# Designing a minibinder against a Halioxenophilus gamma-glutamylcyclotransferase

A tryptophan on one of the target's strands offers a broad aromatic surface to a binder. The target is gamma-glutamylcyclotransferase from Halioxenophilus, possibly a single domain of it, and the binder is a 92-residue miniprotein. Nothing here is measured: every structure and outcome is a computed prediction.

Target sequence: MTEFYFAYGSNMNSERMKARQVQFDRCFAGSLPNTALKFNKRAPSAGSGHANVAYAPGSRVEGVVYRVSGEPCMRALDQFESAPRAYSREIFWLSVEGKPLAAWVYIGNQAALAEDLVPERWYLNHLLAGKQYLSAKYYQQLQTTPCLDIDPPDRPVHL

Starting binder: MSEIARELLERLIELVRAAPRATIEEADIAAGRLRFRGPNHRFSLQIAGDIATIQIENLRDPYRRIFRQPYDLASERNRREVIALVEFVVAE

Predicted complex (target, then binder):
């Protein structure tokens, strides 16, 4: 049974999804209404955060929808997301060209969140790799995200 | 509940009543509530002010719980998307 998965963080980079051996046969643009993108999920480096979404009526998070090969793909993603400790996944209704689509979305668990975090540059670059799926305005706003640049990693795309 | 939200709720109730494959389980305009069952899903809505909180359950997969999602009804785009959700549930 196929599943839909909405990526709004580093998995917006489809090369990262392929390198992580998550099988999908389609990817396309979608948005999650009434949420805002945050970088408030704690990441390993001091002061760094990974992507999360939070309640924000009237706002909208854009991202990539993957049609994945079912629940085994979601279980594999759970490992990369450190679920259920760091993130939990829930079904949300996305908007895809104005029509509803049910998809899995990872939400940072409250205990894993912190204030005053920013992403590392390499992490933000994975989100920016999803440019073709983002509106120009959303992409431009994403490019202005404050980042940590002090120790840029030489990192394989899957890590 | 705002006037825009009340007008939308009335429209949604009429839409569900007109749909042959849907059954209203609760419709209370004063309380801002609508719950109905379609062919494969149950739709639930609660309005407070301009915010509609919506949950859509998949009746054919009871382990797939759908998280409650807020819609700011002051936004015309959000109102269109809420109508699209109801249209999906009554038909799909």
């Amino acid at each position: 049974m196929t599943e839909f998965y909405f990526a709004y963080g580093s998995n917006m980079n489809s090369e990262r999804m392929k390198a992580r051996q998550v099988q999908f046969d389609r990817c396309f643009a979608g948005s999650l209404p009434n949420t805002a993108l945050k970088f408030n999920k704690r990441a390993p480096s001091a002061g760094s955060g990974h992507a999360n979404v939070a309640y924000a009526p009237g706002s909208r998070v854009e991202g990539v929808v993957y049609r994945v090969s079912g629940e085994p793909c979601m279980r594999a993603l759970d490992q990369f997301e450190s679920a259920p400790r760091a993130y939990s996944r829930e079904i949300f209704w996305l908007s895809v060209e104005g029509k509803p689509l049910a998809a899995w979305v990872y939400i940072g668990n409250q205990a894993a969140l912190a204030e005053d975090l920013v992403p590392e540059r390499w992490y933000l670059n994975h989100l920016l790799a999803g440019k073709q799926y983002l509106s120009a305005k959303y992409y431009q706003q994403l490019q202005t995200t404050p980042c940590l640049d002090i120790d840029p990693p030489d990192r394989p795309v899957h890590l | 509940m705002s006037e825009i939200a009340r007008e939308l709720l009335e429209r949604l109730i009429e839409l569900v009543r007109a749909a042959p494959r849907a059954t209203i389980e609760e419709a209370d305009i004063a309380a801002g509530r609508l719950r109905f069952r379609g062919p494969n899903h149950r739709f639930s809505l609660q309005i407070a002010g301009d915010i509609a909180t919506i949950q859509i359950e998949n009746l054919r997969d009871p382990y797939r719980r759908i998280f409650r999602q807020p819609y700011d009804l002051a936004s015309e785009r959000n109102r269109r998307e809420v109508i699209a959700l109801v249209e999906f549930v009554v038909a799909e």

That tryptophan is target Trp93. The starting binder meets it with two strands, a loop and its second helix, and also reaches target Asn34, Arg60 and Pro100. Each round makes swaps in the reference, meaning the best design so far. Swapped residues always belong to the binder.

## Round 1: L59V and R77E

Leu59, in a loop, has no lasting contact with the target. Arg77, on the second helix, lies against target Arg60, putting like charges together.

Introducing L59V and R77E is predicted to raise binding, and this variant becomes the reference. Val59 also stays clear of the target, while Glu77 forms a salt bridge with Arg60. Turning repulsion into attraction is the likely explanation, although the swaps are not tested separately.

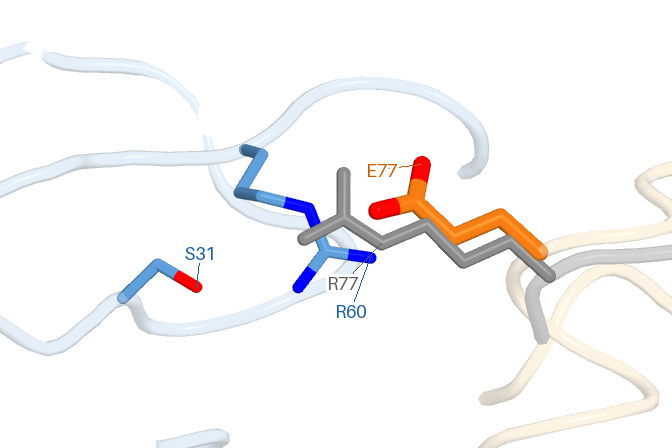
R77E beside target Ser31 and Arg60, with the old side chain gray, the new one orange and target residues blue. The close-ups each come from a single predicted structure, whose polar contacts are dashed; the discussion ignores those that don't recur across predictions.

## Round 2: P70A and F88H

Pro70, on the fifth strand, touches target Tyr55 and makes a backbone hydrogen bond to target Asn34. Phe88, on the second helix, rests against target Trp93 and Pro100.

The variant looks like a far worse binder in the prediction, with no reliable placement on the target. Alanine loosens a backbone that proline restrains, and histidine brings polarity to a hydrophobic contact. Either could be responsible.

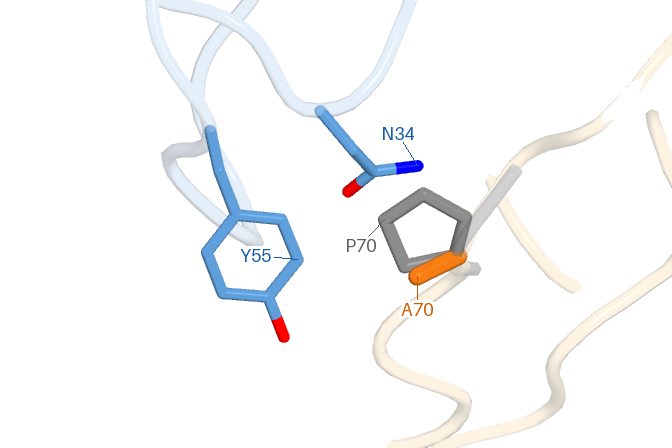
P70A, overlaid on the reference pose, with target Asn34 and Tyr55.

## Round 3: I66L and E81Q

Loop residue Ile66 contacts target Ile91 and Trp93. Glu81, on the second helix, forms a salt bridge with target Arg60.

Predicted binding deteriorates sharply, and no dependable complex emerges. Both swaps look conservative, but glutamine removes the charge behind the salt bridge, and leucine branches at a different carbon, which may alter the fit.

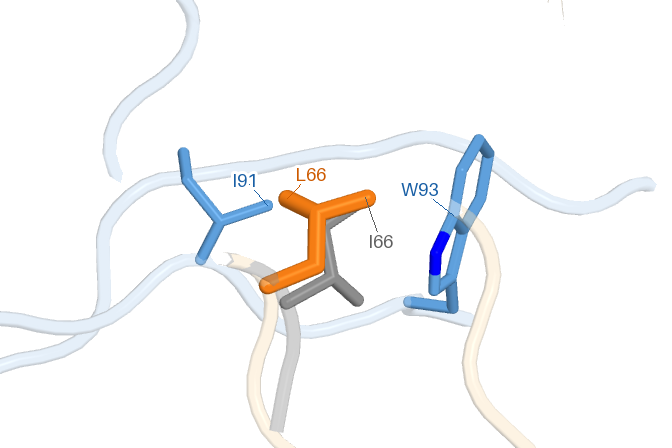
I66L near target Ile91 and Trp93.

## Round 4: H41F and E81R

His41, on the third strand, touches target Trp93, while Glu81 pairs with target Arg60.

Carrying H41F and E81R, the binder is expected to be much weaker, and its position becomes uncertain. Arginine at 81 would recreate the kind of repulsion removed in round 1. That makes it the likelier culprit, though Phe41 cannot be cleared.

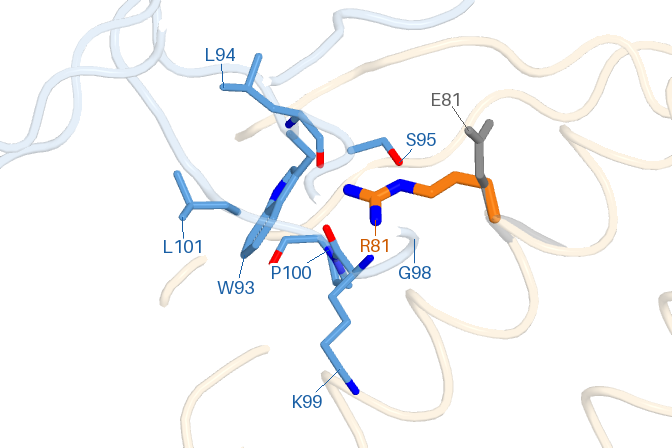
E81R, overlaid on the reference pose, with target Trp93, Ser95 and Pro100.

## Round 5: F67Y and F88V

Phe67, on the fifth strand, lies against target Glu90 and Phe92. Phe88 covers target Trp93 and Pro100.

Introducing these swaps lowers predicted binding greatly. Tyr67 now touches Phe92 and Trp93, and Val88 keeps the old partners with a smaller side chain. Elsewhere, binder Arg64 loses its salt bridge to target Glu3, and binder Gln69 its hydrogen bond to the Trp93 backbone. The interface appears to shift, and the contacts it gains apparently do not compensate.

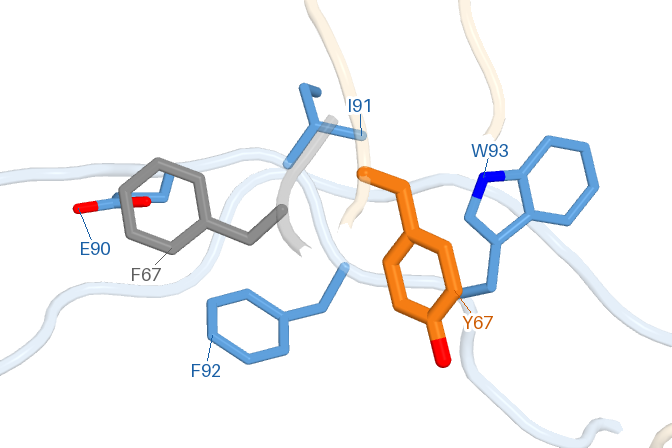
F67Y alongside target Glu90, Ile91, Phe92 and Trp93.

## Round 6: H41Y, R65P and F67S

His41 touches target Trp93, loop residue Arg65 only grazes target Glu90 and Ile91, and Phe67 leans on target Glu90 and Phe92.

The modelled variant looks like a far better binder and becomes the reference. Tyr41 stays against Trp93, Pro65 meets Glu90 and target Trp104, and Ser67 touches Phe92. Both Pro65 and Ser67 make backbone-to-backbone hydrogen bonds with Ile91, and binder Ile56 gains a backbone hydrogen bond to Trp93.

A stiffer loop and a smaller side chain plausibly let the two backbones pair, as strands do in a sheet. The credit belongs to the swaps as a group.

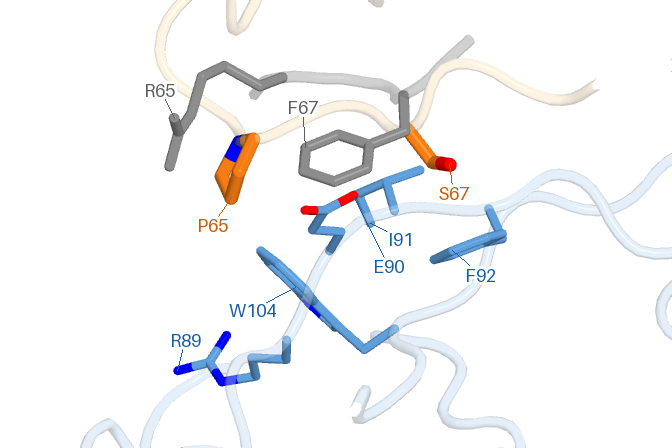
F67S and R65P with target Glu90, Ile91, Phe92 and Trp104.

## Round 7: P65K, E81Y and L85K

Pro65 sits against target Glu90 and Trp104 and bonds to the backbone of target Ile91. Glu81 pairs with target Arg60, and Leu85, on the second helix, touches target Trp93 and Pro100.

Computed binding falls steeply, leaving no trustworthy arrangement. The swaps relax the loop, remove an acid and put a charge on a hydrophobic patch, so several causes are plausible.

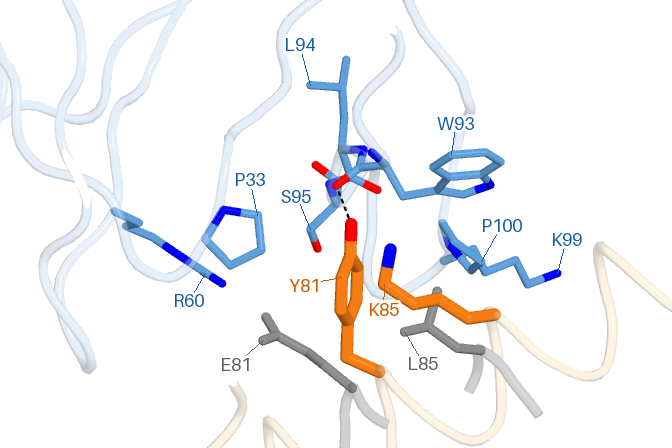
E81Y and L85K near target Arg60, Trp93 and Pro100.

## Round 8: Q55V and P70A

Gln55, on the fourth strand, makes no persistent target contact. Pro70 meets target Asn34 and Tyr55.

With these swaps the binder is predicted to be weaker. Yet Ala70 keeps both interactions, Val55 remains out of contact, and binder Ser67 gains a hydrogen bond to target Glu90. The contacts do not explain the decline; lost proline rigidity is one possibility.

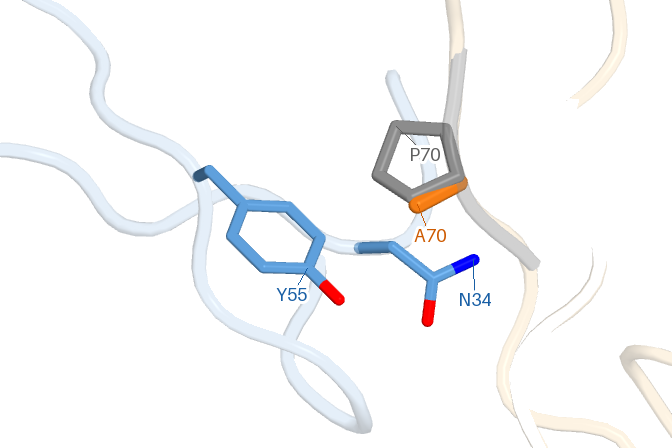
P70A with target Asn34 and Tyr55.

## Round 9: P70T and E77W

Pro70 rests by target Asn34 and Tyr55, and Glu77 forms a salt bridge with target Arg60.

Introducing P70T and E77W is expected to lower binding severely, and the binder finds no convincing position. Tryptophan replaces a complementary charge with bulk, while threonine lacks proline's ring. Both may contribute.

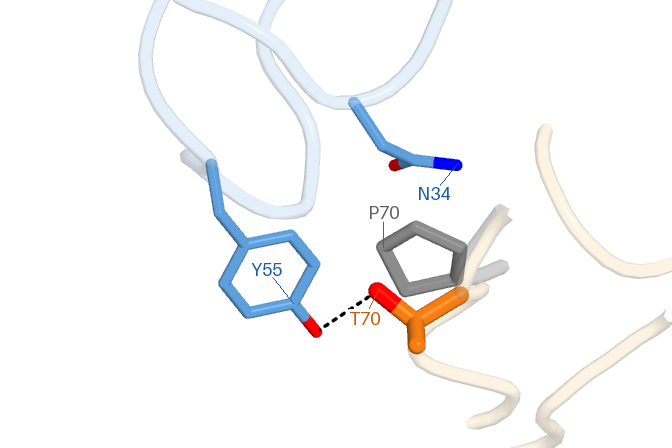
P70T next to target Asn34 and Tyr55.

## Round 10: P70G and L85A

Pro70 touches target Tyr55 and bonds to target Asn34. Leu85 lies over target Trp93 and Pro100.

This variant looks far worse in the prediction, which cannot place it reliably. Glycine makes the strand more flexible, and alanine probably leaves a gap in the hydrophobic contact.

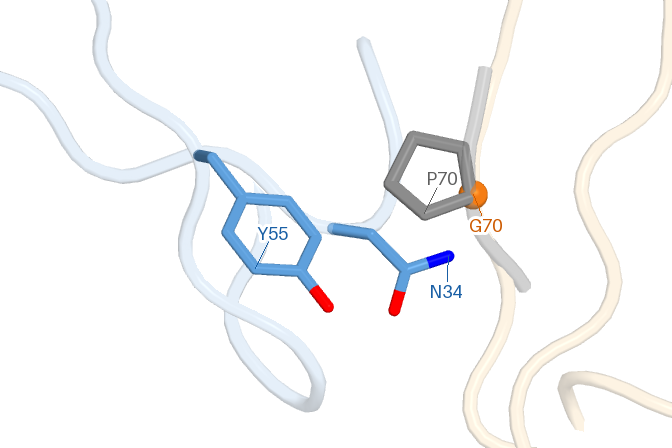
P70G, overlaid on the reference pose, with target Asn34 and Tyr55.

## Round 11: Q69E, D72E and F88M

On the fifth strand, Gln69 touches target Phe92 and Trp93 and hydrogen-bonds to the latter's backbone, while Asp72 brushes target Asn34 and Pro57. Phe88 meets Trp93 and target Pro100.

Predicted binding deteriorates greatly, with no settled complex. Unlike glutamine, charged glutamate cannot donate a side-chain hydrogen bond, which may matter at 69. The longer acid at 72 and the lost ring at 88 are also suspects.

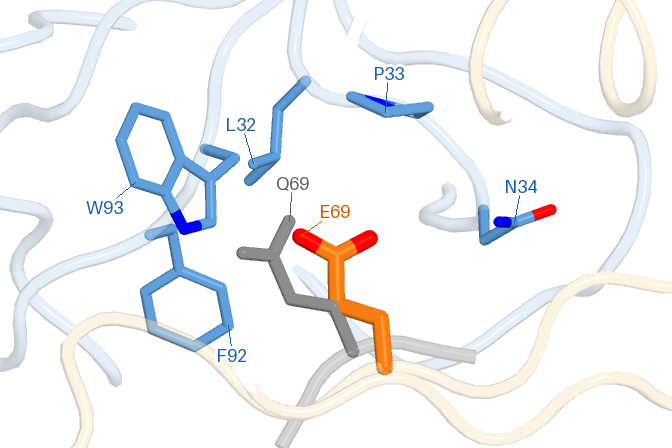
Q69E among target Pro33, Asn34, Phe92 and Trp93.

## Round 12: S75K and E81D

Ser75, in a loop, has no regular contact with the target. Glu81 pairs with target Arg60.

Carrying S75K and E81D, the binder is predicted to be stronger, and it becomes the reference. Lys75 reaches target Gly58, and the shorter Asp81 keeps the salt bridge. Binder Ile51 now touches target Pro57, and binder Pro65 and Ser67 nestle against target Ile91, although Pro65 and binder Ile56 lose their backbone hydrogen bonds. The binder may be settling into a better overall fit, through either swap or both.

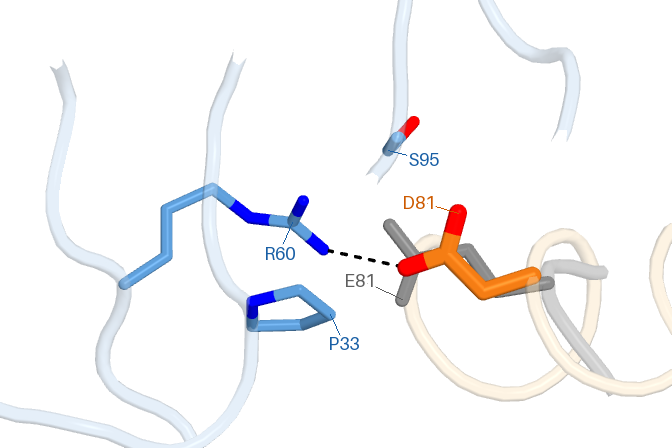
E81D with target Pro33, Arg60 and Ser95.

## Round 13: N78A and D81N

Asn78, on the second helix, hydrogen-bonds to target Asn34 and Arg60. Asp81 forms a salt bridge with the same arginine.

Introducing these swaps lowers computed binding sharply. Ala78 loses steady contact with the target, and Asn81 merely grazes target Pro33. Asparagine is about the size of aspartate, so charge seems important at 81, but the lost hydrogen bonds at 78 could matter as much.

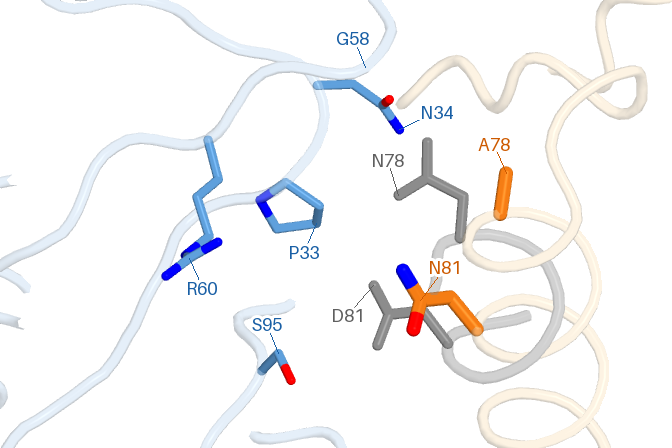
N78A and D81N near target Pro33, Asn34 and Arg60.

## Round 14: K75F, L85F and F88Y

Lys75 touches target Gly58, while Leu85 and Phe88 share target Trp93 and Pro100.

The variant looks like a worse binder when modelled. Phe75 meets Gly58 and target Pro57, and Phe85 and Tyr88 keep the old partners. However, the contacts with Pro57 and target Ile91 gained in round 12 disappear as the earlier backbone bonds return. Extra bulk may nudge the binder out of its preferred fit.

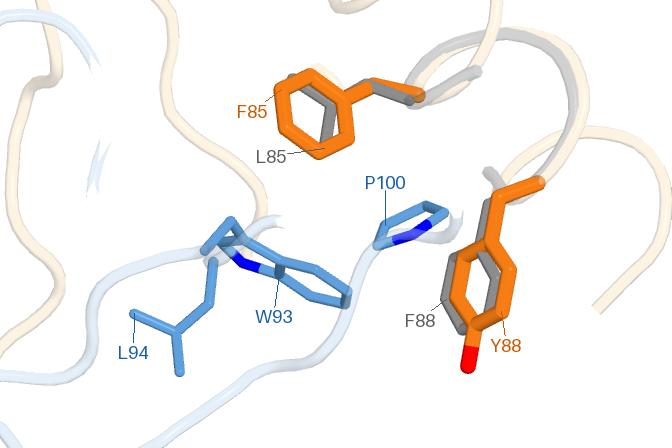
L85F and F88Y with target Trp93, Leu94 and Pro100.

## Round 15: P70T, Y71L and N78E

Pro70 meets target Asn34 and Tyr55, its strand neighbor Tyr71 touches target Pro33, and Asn78 bonds to Asn34 and target Arg60.

Expected binding drops steeply, and the placement becomes unreliable. Glutamate might seem a good partner for Arg60, but it is longer than asparagine and lacks its hydrogen-bond donor. With two rings also removed from the strand, the cause stays open.

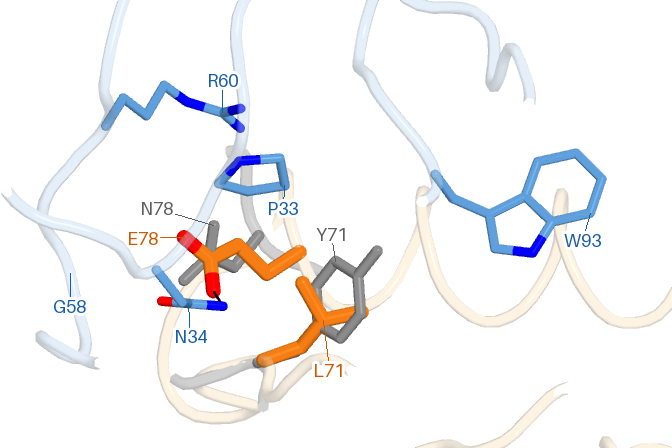
N78E and Y71L near target Pro33, Asn34 and Arg60.

## Round 16: I51H and N78P

Ile51, on the fourth strand, touches target Pro57. Asn78 links target Asn34 and Arg60.

Carrying I51H and N78P, the binder is modelled as weaker. His51 turns to target Tyr55 and hydrogen-bonds with it. Pro78 lies against Asn34 and target Gly58 without the old hydrogen bonds. The new bond at 51 apparently fails to offset the losses, and proline may also strain the helix.

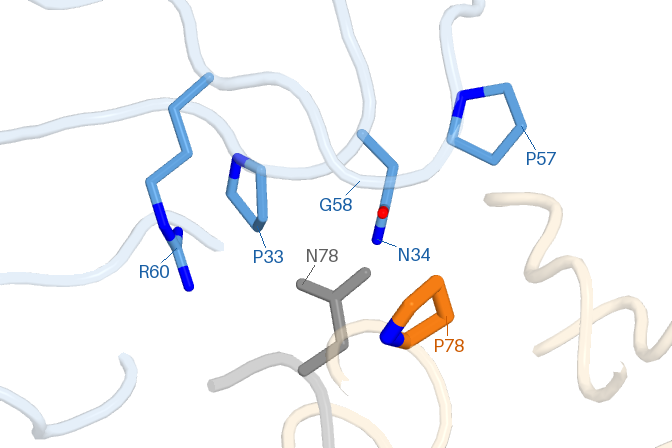
N78P with target Asn34, Pro57, Gly58 and Arg60.

## Round 17: E77Q and N78D

Glu77 lies along target Arg60 in a salt bridge, and Asn78 bonds to both Arg60 and target Asn34.

Introducing E77Q and N78D is predicted to lower binding. Gln77 only skims Arg60, and Asp78 bonds to Asn34 alone. Net charge is unchanged, which suggests that the exact position of the acid matters.

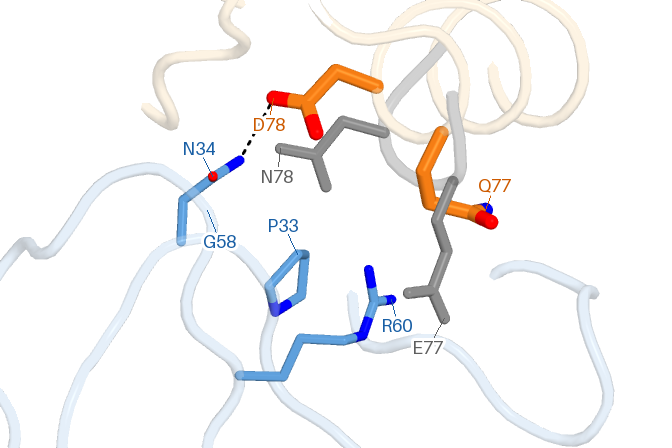
N78D and E77Q near target Asn34 and Arg60.

## The resulting design

The best design overall comes from round 12 and carries H41Y, L59V, R65P, F67S, S75K, R77E and E81D. It is predicted to bind far better than the starting binder, with a confidently modelled interface.

Final binder: MSEIARELLERLIELVRAAPRATIEEADIAAGRLRFRGPNYRFSLQIAGDIATIQIENVRDPYRPISRQPYDLAKEENRRDVIALVEFVVAE

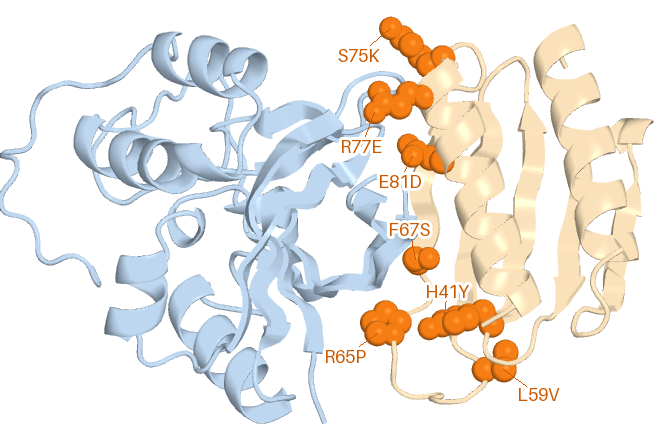
The final complex, with the target pale blue, the binder pale orange and side chains that differ from the start as orange spheres.

## What this target wants from a binder

Because the swaps come in groups, these preferences are inferences. Around target Trp93, the predictions favor hydrophobic cover from binder Tyr41, Ile56, Leu85 and Phe88, the last two also meeting target Pro100. Variants that shrink, enlarge or add polarity at 85 or 88 all fare worse.

Facing target Arg60, they favor acids at binder positions 77 and 81, with Asn78 linking that arginine to target Asn34. Neutral or positive replacements for those acids are best avoided, as is replacing Asn78.

Along the target strand from Ile91 to Trp93, they favor a rigid Pro65, a small Ser67 and a hydrogen-bonding Gln69, with binder Arg64 reaching target Glu3. By target Asn34 and Tyr55, they favor keeping Pro70, while binder Ile51 and Lys75 meet target Pro57 and Gly58. Throughout, the predictions favor matched charge and close fit over added bulk.